Side-chain swaps in an antibody against a Ner DNA-binding protein

The target is a Ner winged helix-turn-helix DNA-binding domain-containing protein from Oceanospirillaceae, or possibly one domain of it: MSKTISAHSVQDDWSRQRVLFAVRDKGISFAELARRHGYQNPRTLYNVFYAPYPKAQKIIADFLEVNPEEIWPSRYQAGFAA

The starting binder is an antibody Fv: VH: EVQLVESGGGLVQPKGSLKLSCATSGFNLSDGFMHWVRQAPGKDLEWVARILSKANSYATYYAASVKDRITISRDDSQSMLYLEMNSLRSEDTAMYYCVRSGRSESGKYQIFWGQGTTLTVSS VL: EIQMTQTTSSLSASLGDRVTISCRASQDIYGFLNWYQQQPDGAVKLLIYYTNRLQSGVPSRFSGSGSGTDYSLTITNLEQEDIATYFCQQHFGSAYTFGGGTKLEIK

Predicted structure:
């Protein structure tokens, strides 16, 4: 833990469990959200939790009505000099 | 510029029906979620219903207070949102606002409100 | 449905003052909290989304804070145009709900 960490690290991102719960509280499962967006295999949408995946990030954020940088701040850093 | 213009309000008898409309412009309607929010005279804002985007299968959600009497719908080709209300009661008397949530052309998530249309249910 | 409570229904303050309006949820809403301003003529606009994100075009004297069940809107350096009613609204659950509103008057 001695490495200098940027303004937003992976620790600042929502956990997988938090994302899944937020979708469920909107009334559907994560798998159903995937199917509604044309994923024949709903597990493809789960790839968002393992690496940057802008399309999936947008699908989830739009459904939750927040910006994707609120969910994955570590993935939306334009630079620290901002 | 985003615009939301409600219409179709007026005076209605109890147990009557009315269909409110909202014309939208300045935004791609198909990308956004649309809502109706109402406010009885001197009362709080009350969310009534929402209808999701085409990508979300136009799924609908309703407040418990209006379930089974109200239908939200949209016509993306005409850039219109509707609220069909049946079995009207005096407590449905309110200003009704059309609301859009979603991304702008620039990609920023935004929420816009119309100016409202008044529904009065006579006693 | 998730209940939103604004315990203060009205406030009076002087120009230049700082006020804080509180909003409490009946359960954790994980920051899914917006603040709206309703003008006396009925016009409504978004001030703050997702707890503390200032909407484009809203003066920086508006700010939001909170977590869990407790949220607040702070307005500094009050101006005449701030005469309005302020509503919080949660969008965590499938049914959205508003607080009862806080009417701000400037003496």
């Amino acid at each position: 833990m001695s490495k200098t960490i940027s303004a937003h690290s992976v620790q600042d991102d929502w956990s997988r469990q938090r994302v899944l719960f937020a979708v469920r509280d909107k009334g559907i499962s994560f798998a159903e959200l995937a199917r509604r967006h044309g994923y024949q295999n709903p597990r493809t949408l789960y790839n968002v939790f393992y690496a940057p995946y802008p399309k999936a990030q947008k699908i989830i954020a739009d459904f939750l009505e927040v910006n994707p940088e609120e969910i994955w701040p570590s993935r939306y850093q334009a630079g620290f000099a901002a | 510029e985003v615009q939301l213009v409600e219409s179709g309000g007026g005076l209605v008898q109890p147990k009557g029906s009315l269909k409110l409309s909202c014309a939208t412009s300045g935004f791609n309607l198909s990308d956004g979620f649309m809502h109706w929010v109402r406010q009885a005279p001197g009362k709080d804002l009350e969310w009534v219903a929402r209808i999701l985007s085409k990508a979300n299968s136009y799924a609908t959600y309703y407040a418990a207070s209006v379930k089974d009497r109200i239908t939200i719908s949209r016509d993306d080709s005409q850039s219109m949102l509707y609220l069909e209300m049946n079995s009207l009661r005096s407590e449905d008397t309110a200003m009704y606002y059309c609301v859009r949530s979603g991304r702008s052309e620039s990609g920023k998530y935004q929420i816009f409100w119309g100016q409202g249309t008044t529904l009065t249910v006579s006693s | 449905e998730i209940q939103m409570t604004q315990t203060t229904s009205s406030l009076s303050a002087s120009l230049g003052d700082r006020v804080t309006i509180s909003c409490r949820a009946s359960q954790d809403i994980y920051g899914f909290l917006n603040w709206y301003q309703q003008q006396p003529d009925g016009a409504v606009k978004l001030l703050i989304y997702y707890t503390n994100r200032l909407q484009s075009g809203v003066p920086s004297r508006f700010s939001g804070s909170g977590s869990g069940t407790d949220y607040s809107l702070t307005i500094t350096n009050l101006e005449q145009e701030d005469i309005a009613t302020y509503f919080c609204q949660q969008h965590f659950g499938s049914a959205y709900t508003f607080g009862g509103g806080t009417k701000l008057e400037i003496k």

Numbering is sequential along each chain, and residues without a heavy-chain or light-chain label belong to the target. The site includes helical residues from R18 to K26 and from K58 to L64, followed by a loop bearing E65, V66 and N67. The heavy chain meets D62 and F63, the light chain covers W14, R18, D25, V66 and E70, and both reach K26 and E65.

All structures and changes in binding described here come from computation, not experiment. Each design is compared with its parent, the best design so far.

The first design makes the light-chain swaps Y30->L/Y96->N, and computed binding goes down. The leucine keeps a backbone hydrogen bond to R18 and also rests against it. Light-chain Y96 hydrogen-bonds to K26 and E65, whereas the shorter asparagine hardly reaches either, which is probably the costlier change.

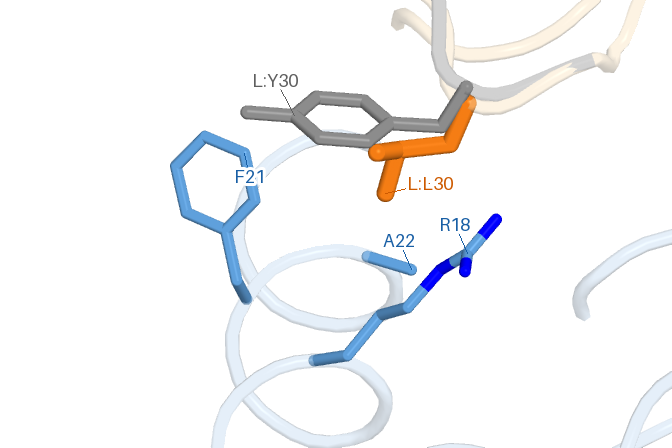
Light-chain Y30->L beside R18, F21 and A22, with the old side chain gray, the new one orange and target residues blue. Dashes in these pictures mark polar contacts in a single prediction; the text follows the consensus of the predictions, so the two can differ.

Heavy-chain R103->D/Y109->F is predicted to weaken binding. The arginine forms a salt bridge with D62 while lying near the positive K58. Aspartate reverses the arrangement, pairing with K58 beside the negative D62, and lacks the arginine's packing. Phenylalanine still lies against E65 but has no hydroxyl to bond with it. Either loss could matter.

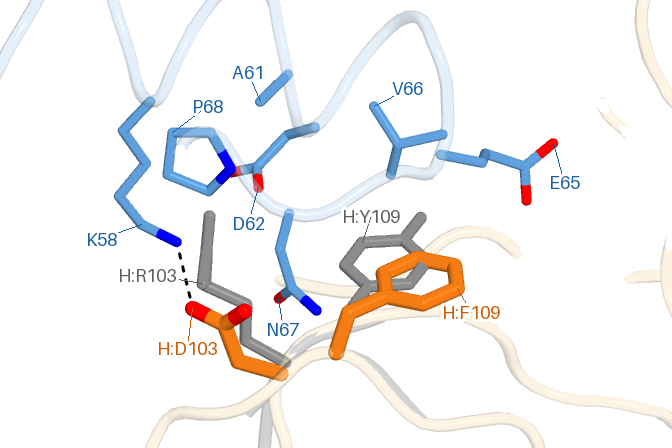
Heavy-chain R103->D/Y109->F with target K58, D62, E65 and N67.

With light-chain Y49->W/Y50->L, computed binding goes down sharply. In the parent, light-chain Y49 hydrogen-bonds to N67, while light-chain Y50 covers W14, V66 and E70 and bonds to R18. The variant cannot be placed reliably on the target, so there are no new contacts to explain the result.

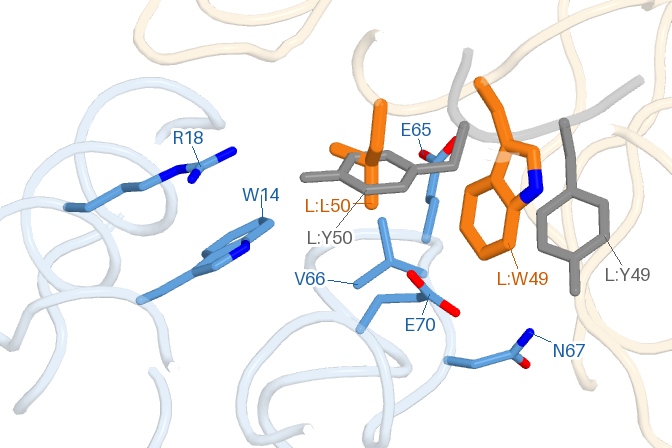
Light-chain Y49->W/Y50->L with target W14, R18, V66, N67 and E70.

Heavy-chain R103->T/light-chain F92->P is expected to reduce affinity greatly. Threonine cannot replace the salt bridge to D62, and proline removes the ring that lies on A22 and D25 while restricting the loop backbone. These are only chemical inferences, since this variant also has no dependable bound structure.

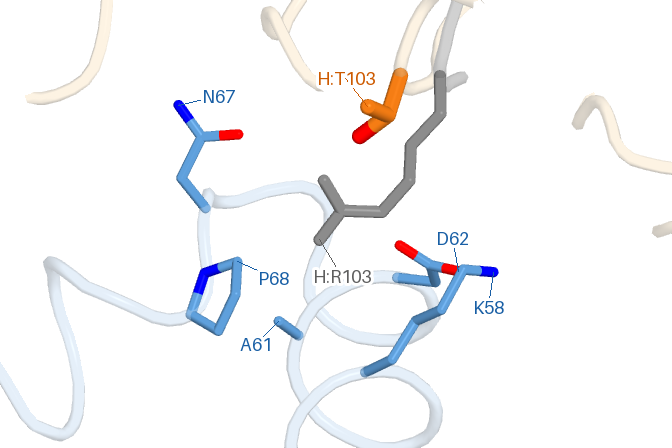
Heavy-chain R103->T, overlaid on the parent's pose, with target K58, D62 and N67.

Heavy-chain S57->W/light-chain Y30->Q is predicted to strengthen binding. The serine only grazes R36, but tryptophan spreads across I28, L33, R36 and F63, a largely nonpolar patch suited to a broad ring. The glutamine keeps the backbone hydrogen bond to R18 and bonds to it through its side chain too. Both swaps may contribute, and both pass into the new parent.

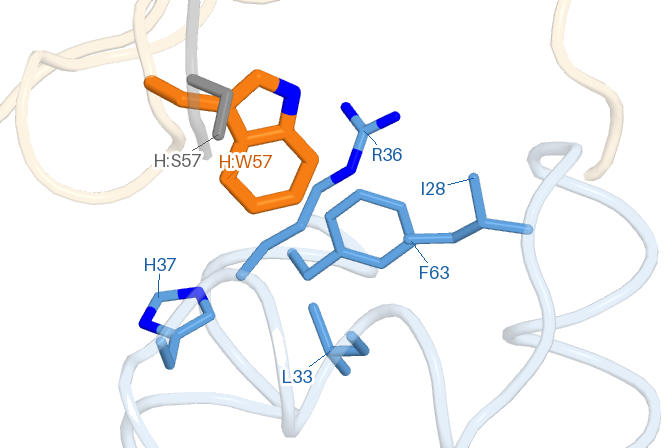
Heavy-chain S57->W with target I28, L33, R36 and F63.

Computed binding goes down steeply with heavy-chain F33->Y/light-chain Q30->Y. The heavy-chain tyrosine bonds to the backbone of D62 but gives up the phenylalanine's contact with F63. The light-chain tyrosine trades the side-chain bond to R18 for packing against R18 and F21. Those losses apparently outweigh the gains, including a new salt bridge from heavy-chain R50 to E65, though they hardly explain so large a drop.

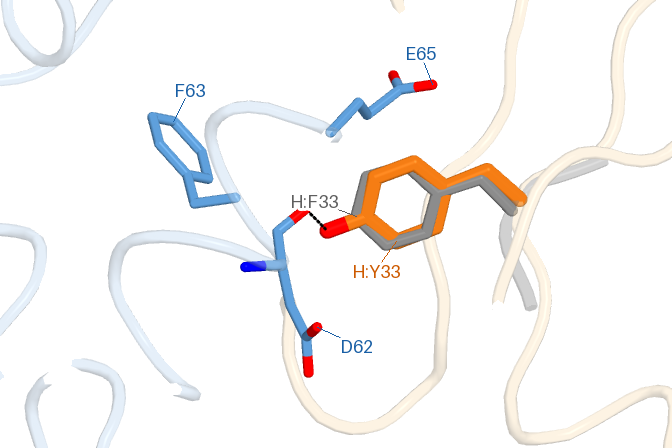
Heavy-chain F33->Y with target D62, F63 and E65.

Heavy-chain F33->Y/W57->S is predicted to be harmful. This time the tyrosine keeps the phenylalanine's contacts with D62, F63 and E65. The serine, however, leaves I28, L33 and F63 and scarcely meets R36, which points to the missing tryptophan as the likelier cause.

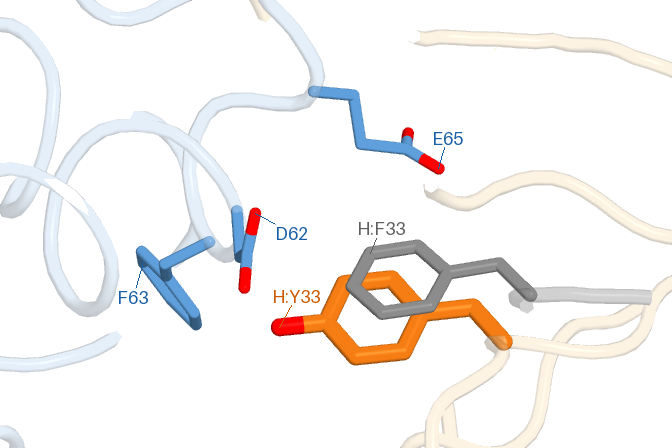
Target D62, F63 and E65 around heavy-chain F33->Y.

Heavy-chain W57->Q/light-chain H91->D is predicted to weaken binding greatly. Glutamine lies along R36 and bonds to its backbone but misses the nonpolar patch. Aspartate keeps the backbone bond to K26, yet puts a negative charge beside E65, where the histidine rests in the parent. Repulsion plausibly compounds the lost packing.

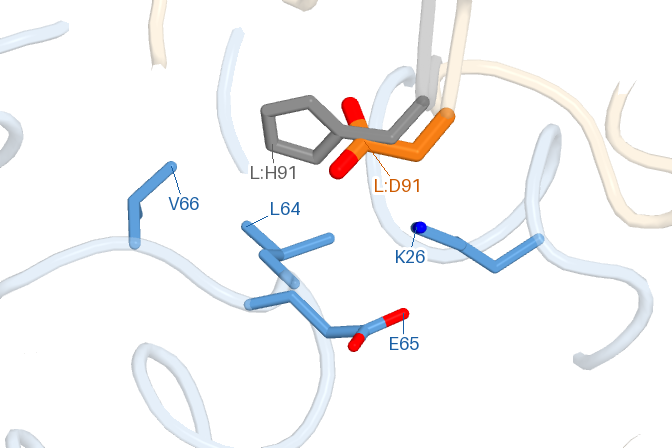
Light-chain H91->D with target K26, L64, E65 and V66.

Light-chain Y50->W/F92->L is expected to enhance affinity. Tryptophan covers W14, V66 and E70 as the tyrosine does, but hydrogen-bonds to E70 instead of R18. Leucine stays against D25, releases A22 and gains a backbone bond to K26. Nearby, light-chain Q30 loses its side-chain bond to R18. The new bonds may more than repay these losses, and both swaps are carried forward.

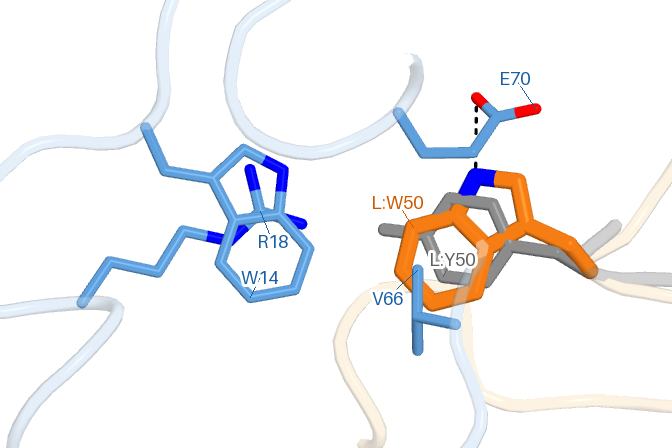
Light-chain Y50->W with target W14, R18, V66 and E70.

Heavy-chain H35->N/light-chain L92->R is predicted to be harmless, leaving computed binding about level. The histidine has only a marginal contact with E65, and the asparagine has no lasting one. Arginine adds a salt bridge to D25, while the backbone bond to K26 shifts to light-chain G93. The added charge pair brings no evident net gain, and the parent is retained.

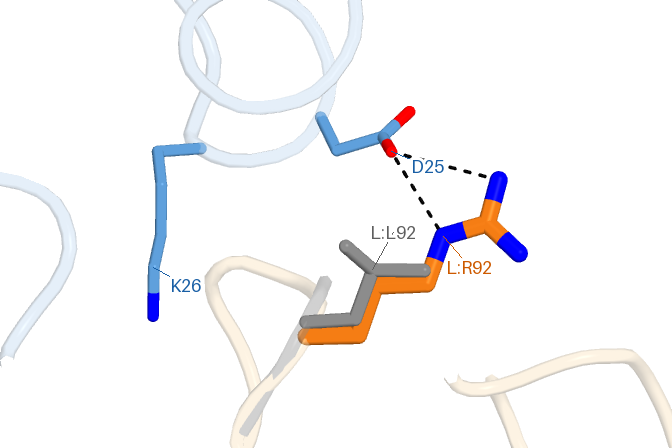
Light-chain L92->R with target D25 and K26.

With light-chain Q30->L/L92->F, computed binding goes down. The new leucine leans on R18 and F21, and the phenylalanine reaches F21 and A22 as well as D25, but its backbone does not bond to K26. More nonpolar contact along this helix seems a poor exchange for that hydrogen bond.

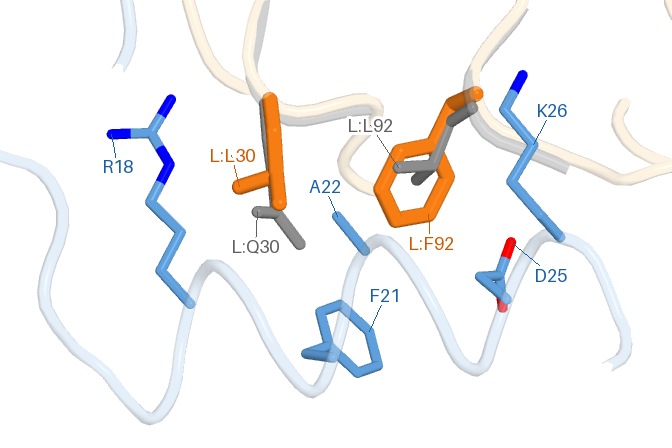
Light-chain Q30->L/L92->F with target R18, F21, A22, D25 and K26.

Light-chain Q30->W/Y96->E is predicted to be very harmful. Tryptophan adds contact with R18, F21 and A22. Glutamate forms a salt bridge with K26, but replaces a hydrogen-bond donor to E65 with a like charge. Light-chain W50 and light-chain L92 also lose their bonds to E70 and K26, respectively. An acid beside E65 again looks costly, even with a lysine to pair with.

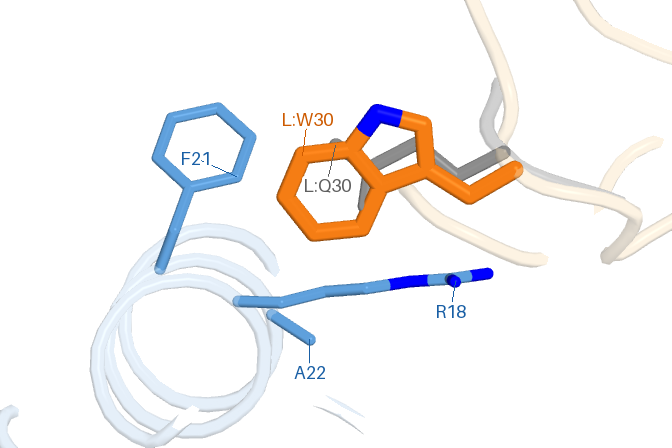
Light-chain Q30->W with target R18, F21 and A22.

Heavy-chain G107->I/light-chain L92->F is expected to reduce affinity. The glycine merely brushes N67, and the isoleucine finds no stable partner. Phenylalanine once more gains F21 and A22 at the expense of the backbone bond to K26. The repetition suggests that leucine fits better here, although replacing a flexible glycine could also strain the heavy-chain loop.

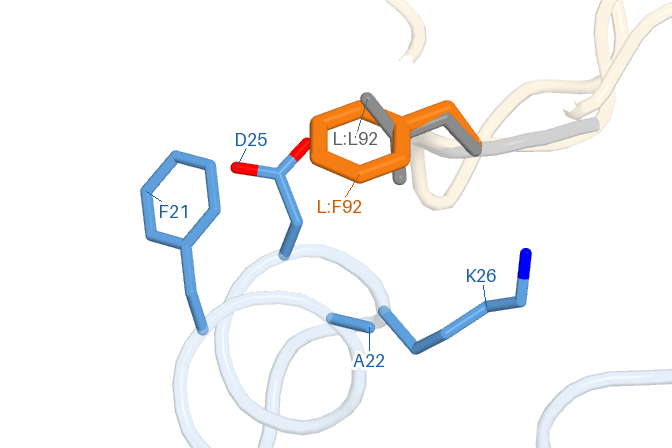
Light-chain L92->F with target F21, A22, D25 and K26.

For heavy-chain W57->V/light-chain Y96->H, computed binding goes down by a wide margin. Of the tryptophan's partners, valine retains only R36. Histidine bonds to K26 but abandons E65, and light-chain L92 loses its own bond to K26. Smaller side chains appear to loosen separate parts of the interface at once.

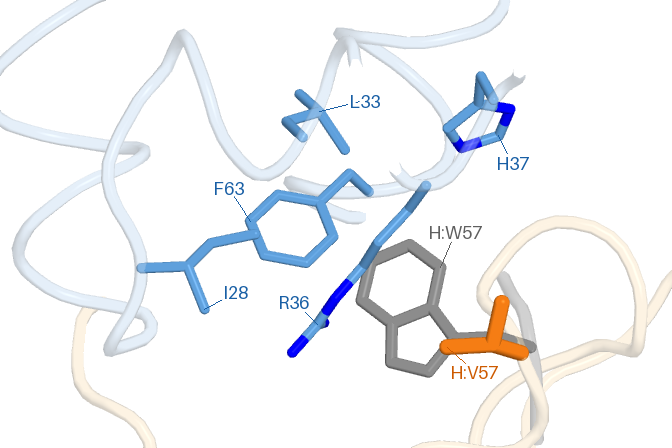
Heavy-chain W57->V with target I28, L33, R36 and F63.

Heavy-chain N56->Y/light-chain W50->I is predicted to weaken binding. Tyrosine exchanges the asparagine's hydrogen bond to H37 for one to the I59 backbone and settles against L33, H37, D62 and F63. Isoleucine still touches V66 and E70, but loses W14 and the hydrogen bond to E70. That loss may mask a useful tyrosine, but the paired swaps leave this unresolved.

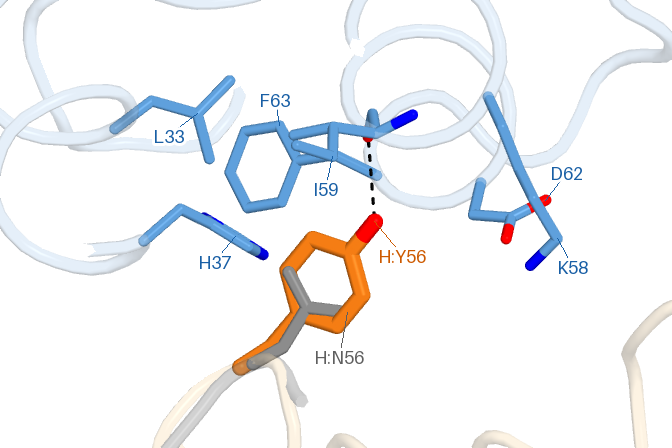
Heavy-chain N56->Y with target L33, H37, I59, D62 and F63.

Light-chain Y49->N/Y96->N is expected to reduce affinity severely. The tyrosines hydrogen-bond to N67 and E65, respectively, whereas the asparagines only skim the target. Light-chain L92 and light-chain S94 also lose contacts with K26. Asparagine is a capable hydrogen-bond partner, so the likely problem is its short reach.

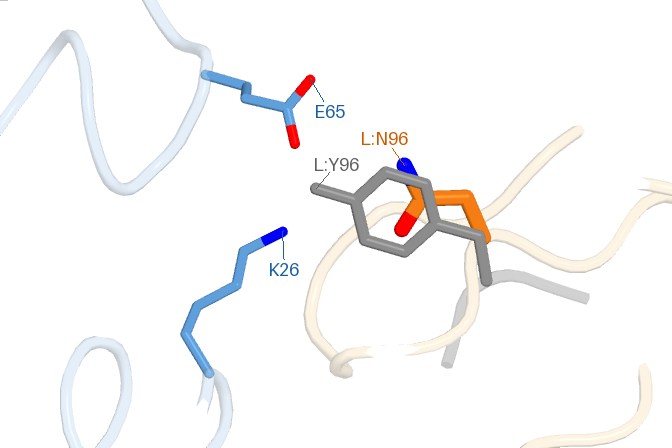
Light-chain Y96->N with target K26 and E65.

With heavy-chain Y109->M/light-chain Q55->Y, computed binding goes up. Methionine gives up the tyrosine's bond to E65 and makes only faint contact, and light-chain position 55 has no steady target partner before or after. Elsewhere, heavy-chain G102 gains a backbone bond to E65 and heavy-chain R103 closes against A61 and D62, while heavy-chain W57 leaves I28 and L33 and light-chain Y49 loses its bond to N67. The swapped residues' own contacts do not explain the gain, which may come from a resettling of the third heavy-chain loop. Both swaps are kept.

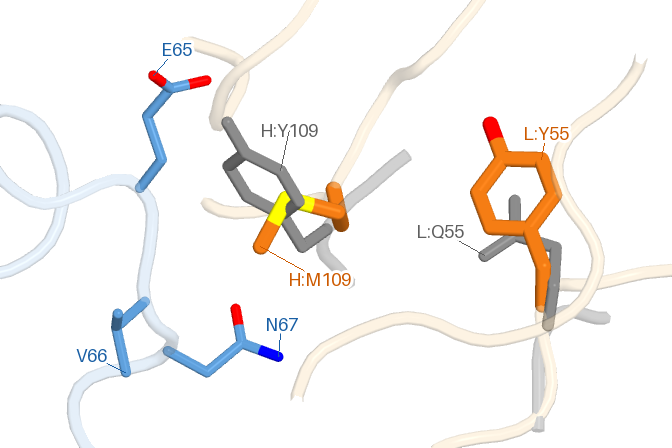
Heavy-chain Y109->M/light-chain Q55->Y with target E65, V66 and N67.

This design is the best overall, with a confidently modelled interface and far better predicted binding than the start. It carries heavy-chain S57->W/Y109->M and light-chain Y30->Q/Y50->W/Q55->Y/F92->L.

Its sequence is: VH: EVQLVESGGGLVQPKGSLKLSCATSGFNLSDGFMHWVRQAPGKDLEWVARILSKANWYATYYAASVKDRITISRDDSQSMLYLEMNSLRSEDTAMYYCVRSGRSESGKMQIFWGQGTTLTVSS VL: EIQMTQTTSSLSASLGDRVTISCRASQDIQGFLNWYQQQPDGAVKLLIYWTNRLYSGVPSRFSGSGSGTDYSLTITNLEQEDIATYFCQQHLGSAYTFGGGTKLEIK

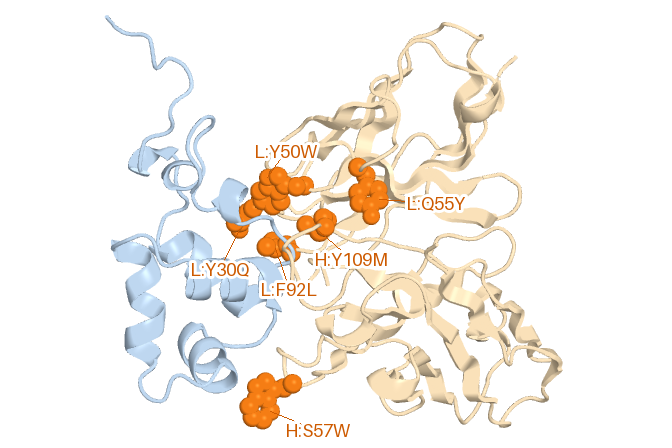
The whole final complex, with the target pale blue, the binder pale orange and side chains that differ from the start as orange spheres.

Because the swaps come in pairs, preferences at single positions remain inferences. At the center of the site, the predictions favor neutral hydrogen-bond donors around E65: tyrosine at light-chain 96, long enough to reach both E65 and K26, supported by heavy-chain S101 and the backbone of heavy-chain G102. Light-chain H91, light-chain L92 and light-chain S94 hold D25 and K26 through backbone bonds.

On the flanks, the predictions favor tryptophan at heavy-chain 57, against R36, and at light-chain 50, over W14, V66 and E70. They also favor keeping heavy-chain F33 against F63 and heavy-chain R103 paired with D62. Along the helix bearing R18 and D25, they prefer glutamine at light-chain 30 and leucine at light-chain 92, where arginine seems tolerated.

They disfavor acids at light-chain 91 and 96, smaller side chains at heavy-chain 57 and 103 or light-chain 50 and 96, and extra nonpolar bulk facing F21 and A22, where more contact does not come with better predicted binding.